A minibinder for an oligoketide cyclase/lipid transport protein

The target was an oligoketide cyclase/lipid transport protein from Alphaproteobacteria.

Target sequence: MTTHAEQRLIHHTPEQLFDLVADVRRYPEFLPWCLAARIRERSSTTLVADLIIGFQMFKEQFTSHVSMDRENLVIEVEYAEGPFKYLKNRWKFIEHPDGCMIDFYVDFEFRSRLLQTVIESLFTEAVKRMVWAFEARADQLYSLQLKQG

Starting binder, the initial reference: DEERIRRRERRRRRRFRSRMRQFSKEHSAVMDEVFEMFAELFGKLFKKLGGDDDDHDDEDDFRKLMALMPIFFLALHQFAIIIAMDAAEERRR

Structure prediction before any mutation:
């Protein structure tokens, strides 16, 4: 079992962020490795979607099971196919005077013991490096854009 | 009044999604570099932690993980993009 929990203040409303995360059909528009998304089933509280995911030369289809609670602004996603024994994550969008506090949580386990062992020992570092890389690259690009004026 | 409020809410949501799409397009090269760096990180960590055994099950599982890495980090990746876009908007102010 490997878990990661993080809270971040985002300067957008909880409803905007909830709607962004819940709108799985539009993931291909802004998640470049998500090539397609098709809604298989939908209700006011549940969503089942097939995602076509491509990275480099790899391309696979996966099914996401999504639980949506608009009143409490909570989204839960489950995936239990392929290499995952299970993958669960929860988004909670909490009202804040300056916008929204996102309470993000993920819990997962791989079927392969080797993959699980590697990931458990290195997961926190990999997540930190990923977030750092996005922030650092965004800062570089915005510095160049500011010099346009 | 109620219809006007709902139209304003739909317009706000459309504008937010449009900004998210534009940010992703403007930083597509960064996103590709992040994916490449992530793939390299997992590859290095596998080798460092004893991936030199010739066990066929472990090697096949690694190839499967690399093919499925984007779905494994779907939520984390989306979270990182939201963080980066919010930070960028704060700097513009």
């Amino acid at each position: 079992m490997t878990t990661h929990a993080e809270q971040r203040l985002i300067h957008h409303t909880p409803e905007q962020l909830f709607d962004l995360v819940a709108d799985v059909r539009r993931y291909p528009e802004f998640l470049p490795w998500c090539l397609a998304a098709r809604i298989r089933e939908r209700s006011s509280t549940t969503l089942v979607a097939d995602l076509i995911i491509g990275f480099q030369m790899f391309k696979e289809q996966f099914t996401s099971h999504v639980s949506m609670d608009r009143e409490n602004l909570v989204i839960e996603v489950e995936y239990a196919e392929g290499p995952f024994k299970y993958l669960k994550n929860r988004w909670k969008f909490i009202e804040h005077p300056d916008g929204c506090m996102i309470d993000f949580y993920v819990d997962f386990e791989f079927r392969s013991r080797l993959l699980q062992t590697v990931i458990e020992s290195l997961f926190t570092e990999a997540v930190k490096r990923m977030v750092w890389a996005f922030e650092a690259r965004a800062d570089q690009l915005y510095s160049l854009q500011l010099k346009q004026g | 009044d109620e219809e006007r409020i709902r139209r304003r809410e739909r317009r706000r949501r459309r504008r937010f999604r449009s900004r998210m799409r534009q940010f992703s397009k403007e930083h597509s090269a960064v996103m590709d570099e992040v994916f490449e760096m992530f793939a390299e990180l997992f590859g290095k960590l596998f080798k460092k932690l004893g991936g030199d055994d010739d066990d066929h099950d472990d090697e096949d599982d690694f190839r499967k993980l690399m093919a499925l890495m984007p779905i494994f980090f779907l939520a984390l990746h989306q979270f990182a993009i939201i963080i980066a876009m919010d930070a960028a908007e704060e700097r513009r102010r």

Nothing was measured: all structures and effects on binding were predicted.

The first design carried R21->K/A80->M/I82->V/D86->E. Binder R21 had formed a salt bridge with target E29, while A80 touched target F134, I82 met I10, L20 and W91, and D86 hydrogen-bonded to H11. Grafting these mutations onto the reference loosened its predicted grip. No reliable pose emerged to show which was responsible.

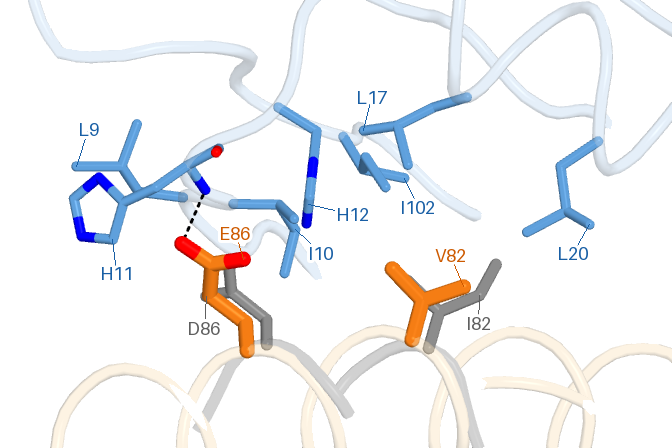
D86->E and I82->V near target I10, H11 and L20, with old side chains gray, new ones orange and target residues blue. These views use one predicted model apiece and draw its polar contacts as dashes; the text goes by what most predictions agree on, which may be fewer bonds.

In M31->D/L74->I/L76->Q, the original residues had touched, respectively, target F134; Y27 and W33; and F104, F123, V127 and M130. Calculations indicated that the mutations disfavored complex formation. The binder's placement was uncertain, but putting aspartate and glutamine against nonpolar surfaces plausibly cost them hydration without supplying polar partners.

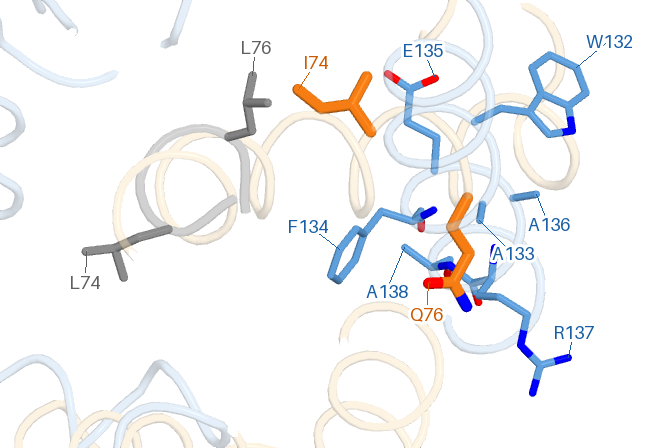
L74->I and L76->Q, overlaid on the earlier pose, with target W132 through A138.

V34->F/F79->Y/I82->L altered binder V34, against target M130; F79, against target E6, R8, W91, I102 and F104; and again I82. This mutant's predicted binding was diminished. Its contacts could not be assigned, although added bulk or altered branching may have spoiled a close fit.

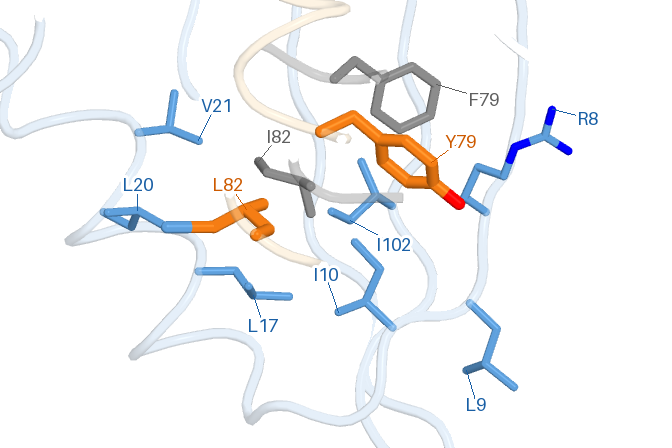
F79->Y and I82->L near target R8, I10, L20 and I102.

Before R13->F/E36->H/E90->R, binder R13 had paired with target D19, while E36 and E90 hydrogen-bonded to target Q56 and H11. Relative to the reference, computed binding improved greatly, and this design replaced it. Binder F13 lay against target H12, Q16 and L20, H36 and R90 kept the same hydrogen-bond partners, and binder R12 gained a bond to the backbone of target H11. Burying an aromatic ring may have outweighed the lost salt bridge, though no mutation was tested alone.

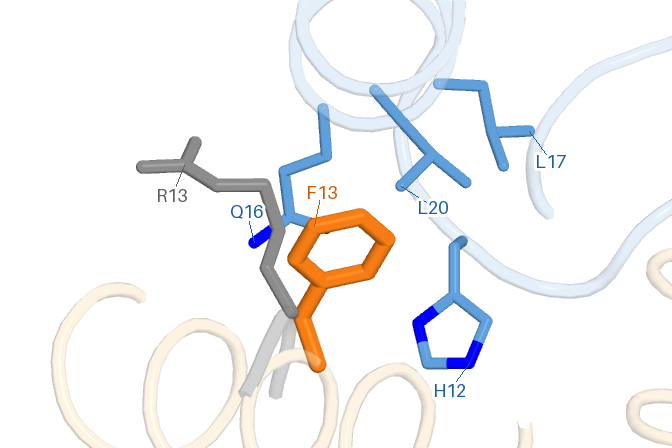
R13->F near target H12, Q16 and L20, with the old binder overlaid on the new pose.

F16->L/A67->F/I71->L/I83->R replaced residues touching, in order, target H12; F58; I53, F62 and Y79; and R8. The mutant was expected to bind far less avidly than the reference. It had no dependable pose, so repulsion between binder R83 and target R8 remained only one possible cause.

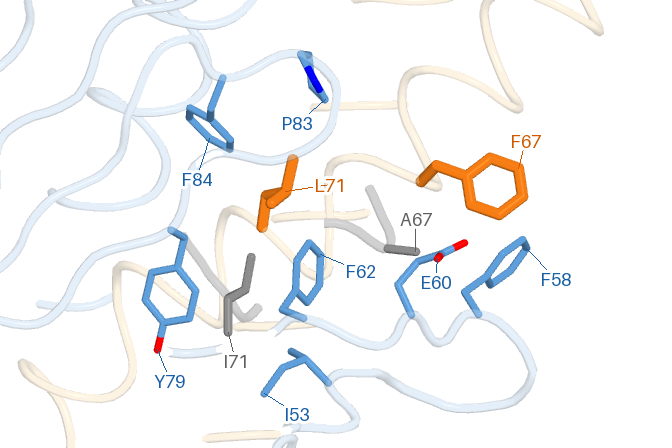
I71->L and A67->F near target I53, F58, F62 and Y79.

I71->L/F72->R/H77->Q repeated one of those mutations and also changed binder F72, among target F84, L87, F108 and F123, and binder H77, against target L31, W33 and F134. Adding this set to the reference greatly weakened its modelled grip. The new contacts were unresolved, but burying arginine's charge in a hydrophobic pocket was a likely penalty.

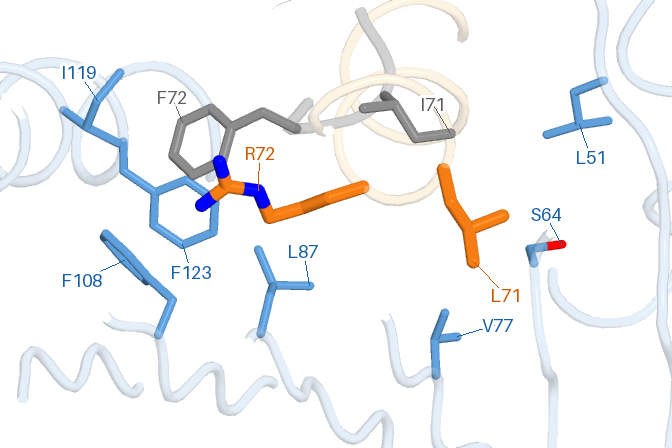
F72->R and I71->L near target L87, F108 and F123.

A67->F/F72->V/A75->Q/F79->L revisited binder A67 beside target F58, F72 in its aromatic pocket, and F79 beside target W91 and F104. Binder A75 had touched target N89 and F104. Calculations indicated that the combination favored complex formation, and it became the reference. Binder Q75 added a hydrogen bond to target W91, V72 met target F84, F108 and F110, L79 retained W91 and F104, and F67 still touched F58. Smaller hydrophobic residues may have eased crowding while glutamine found a polar partner, but their contributions could not be separated.

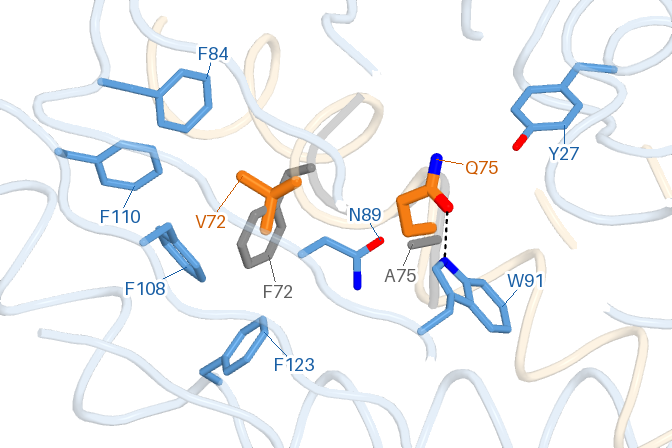
F72->V and A75->Q near target F84, N89, W91, F108 and F110.

In H36->A/L45->Y, binder H36 had hydrogen-bonded to target Q56, and L45 had touched target L122. The mutant's predicted binding was enhanced, and both mutations were carried forward. Binder A36 made no lasting contact, whereas Y45 spread across target V118, S121 and L122, and nearby L41 gained target L122 and A126. Broader coverage of this target helix may have mattered more than the hydrogen bond.

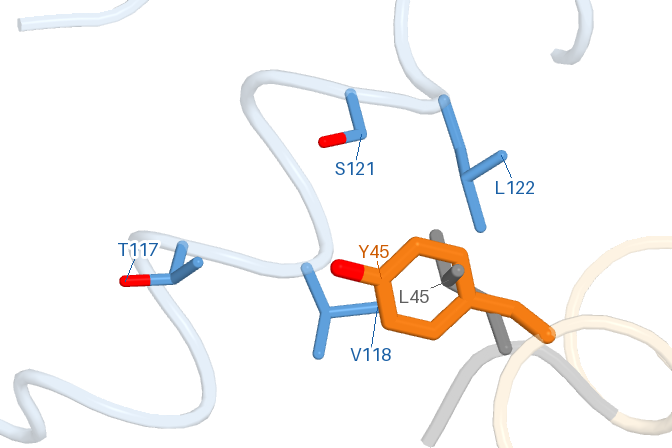
L45->Y near target V118, S121 and L122.

D55->E/A80->Q/A88->E changed a binder loop residue with no steady partner, A80 against target F134, and A88 against target A138 and Y142. Relative to the reference, computed binding deteriorated. Binder E55 remained free, Q80 additionally reached target V131, and E88 only grazed target Y142 and Q145. Larger polar residues may have fitted poorly where the alanines had allowed close approach.

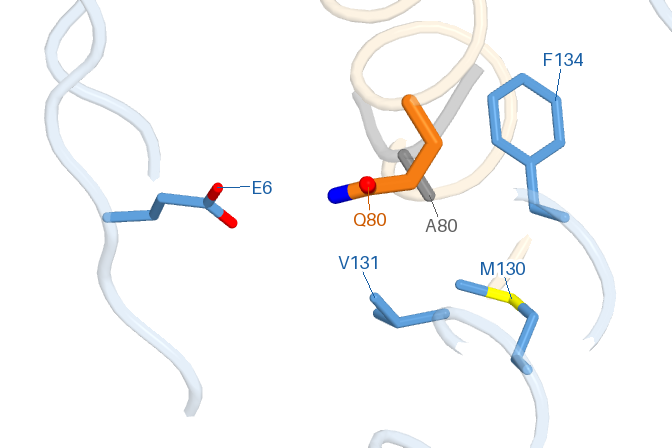
A80->Q near target V131 and F134.

Before L76->V/A84->E, binder L76 had contacted target H4, F104 and F123, and A84 had contacted target F134 and E135. This mutant was expected to bind much less avidly than the reference. Binder V76 met target F104 and M130 but lost H4 and F123, while E84 sat near target E135 and D139. Looser core packing and repulsion between carboxylates could both have contributed.

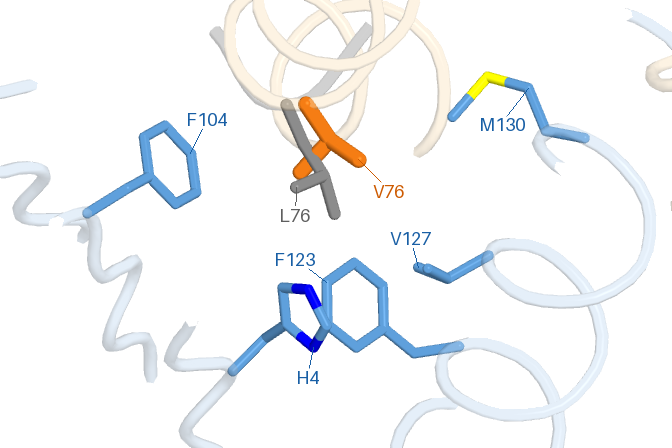
L76->V near target H4, F104, F123 and M130.

V30->E/D61->Q/I83->E replaced residues touching, respectively, target A133, F134 and R137; L114; and R8. Grafting it onto the reference loosened the predicted grip. Binder E30 and E83 formed salt bridges with target R137 and R8, but E30 lost the nonpolar partners, E83 approached target E135, and Q61 had no steady contact. The ion pairs apparently did not repay the lost packing and added repulsion.

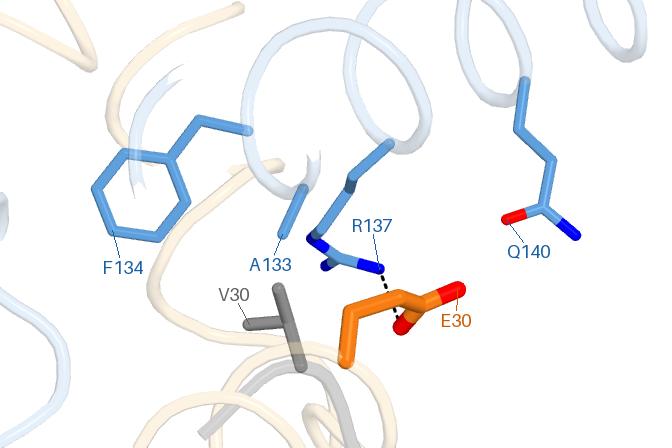
V30->E near target A133, F134 and R137.

In F23->I/L74->Q, binder F23 had spanned target P32, F134, R137 and L141, and L74 had touched target I53. The pair was calculated to disfavor complex formation. Binder I23 retained only target L141, and Q74 exchanged its packing for a hydrogen bond to target Y79, probably too little compensation for the hydrophobic contact surrendered.

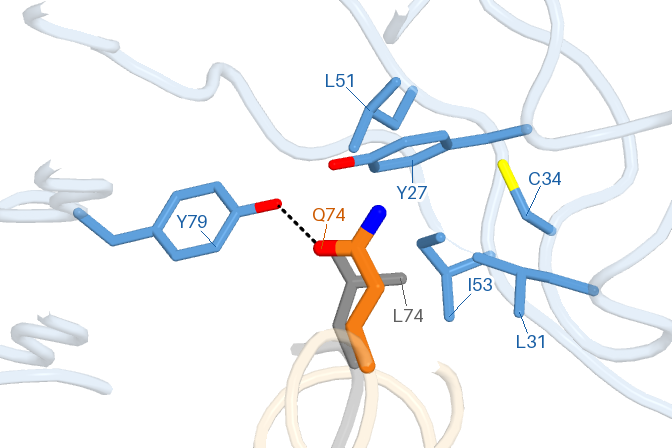
L74->Q near target I53 and Y79.

F38->G/H77->F changed binder F38, against target A126, and H77, which lay among target L31, P32, W33, M130 and F134 and hydrogen-bonded to the W33 backbone. The mutant's predicted binding was diminished. Binder G38 merely brushed target L122, while F77 kept its other neighbors but lost W33. Phenylalanine could not supply histidine's hydrogen bond, and glycine may also have destabilized the binder's second helix.

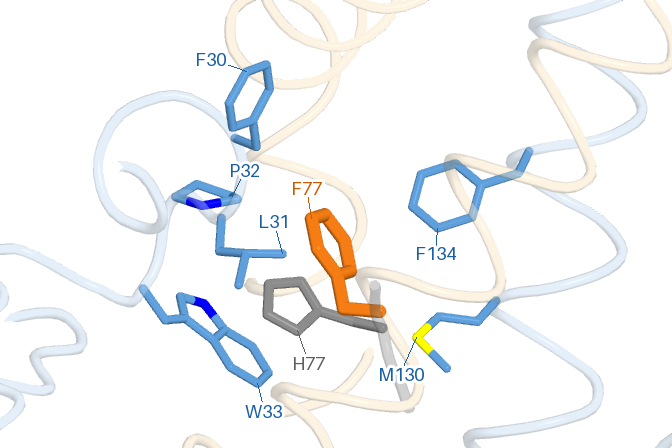
H77->F near target L31, P32, W33 and F134.

Before F42->Y/M69->H/L79->M, binder F42 had touched target I119 and L122, M69 had shared I119, and L79 had met target W91 and F104. Compared with the reference, modelled binding deteriorated. Binder M79 additionally reached target R8 and I102, but Y42 and H69 made only glancing contact with target I119. That aliphatic patch probably suited their polar groups poorly.

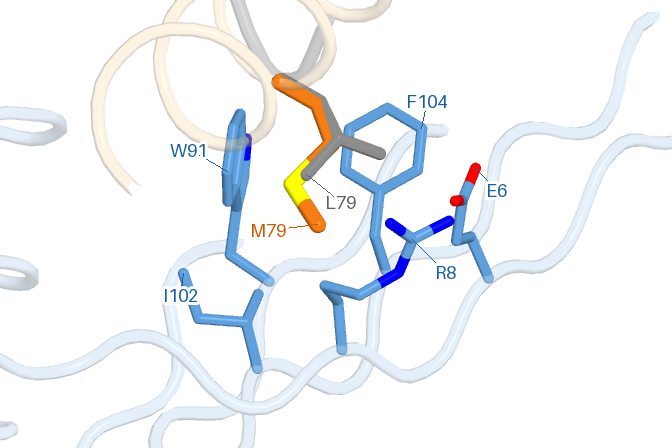
L79->M near target R8, W91, I102 and F104.

S24->M/V72->Y/I82->Y replaced residues contacting, in order, target F30 and P32; F84, F108, F110 and F123; and I10, L20 and W91. The mutant was expected to bind far less avidly than the reference. Binder M24 lost target F30, Y72 touched only target Y79 and F84, and Y82 exchanged target I10 for V21. The tyrosines may have been too large or polar for these pockets.

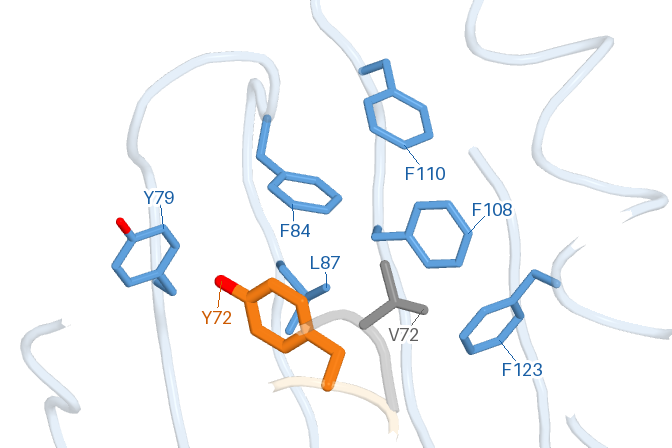
V72->Y near target Y79, F84, F108, F110 and F123.

The best design, predicted to bind far better than the start, thus carried R13->F/E36->A/L45->Y/A67->F/F72->V/A75->Q/F79->L/E90->R.

Final sequence: DEERIRRRERRRFRRFRSRMRQFSKEHSAVMDEVFAMFAELFGKYFKKLGGDDDDHDDEDDFRKLMFLMPIVFLQLHQLAIIIAMDAAERRRR

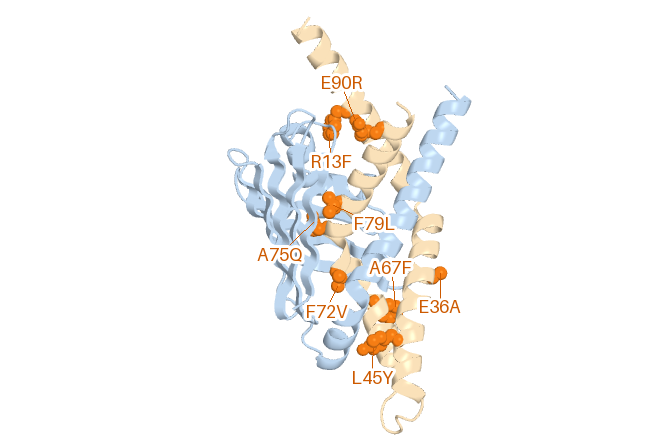
The final complex, with the target pale blue, the binder pale orange and side chains differing from the start as orange spheres.

Because mutations came in groups, the preferences of single positions remained inferences. The predictions favored a binder whose third helix fitted the target's aromatic interior with moderately sized hydrophobic residues: I71, V72, L74, L76, L79 and I82, with alanine at 80, 84 and 88. Polar residues were accommodated where they combined packing with a hydrogen bond, as binder Q75, H77 and Q78 did, bonding to target W91, W33 and Y27. On the other binder helices, the predictions favored aromatic residues at 13, 23, 38, 42 and 45 and nonpolar ones at 30 and 31, while the hydrogen bond from 36 was dispensable. They disfavored designs with arginine or tyrosine at 72, replacements for I82, either charge at 83, or an acid at 84 beside target E135 and D139, and those that traded hydrophobic packing for a salt bridge or hydrogen bond.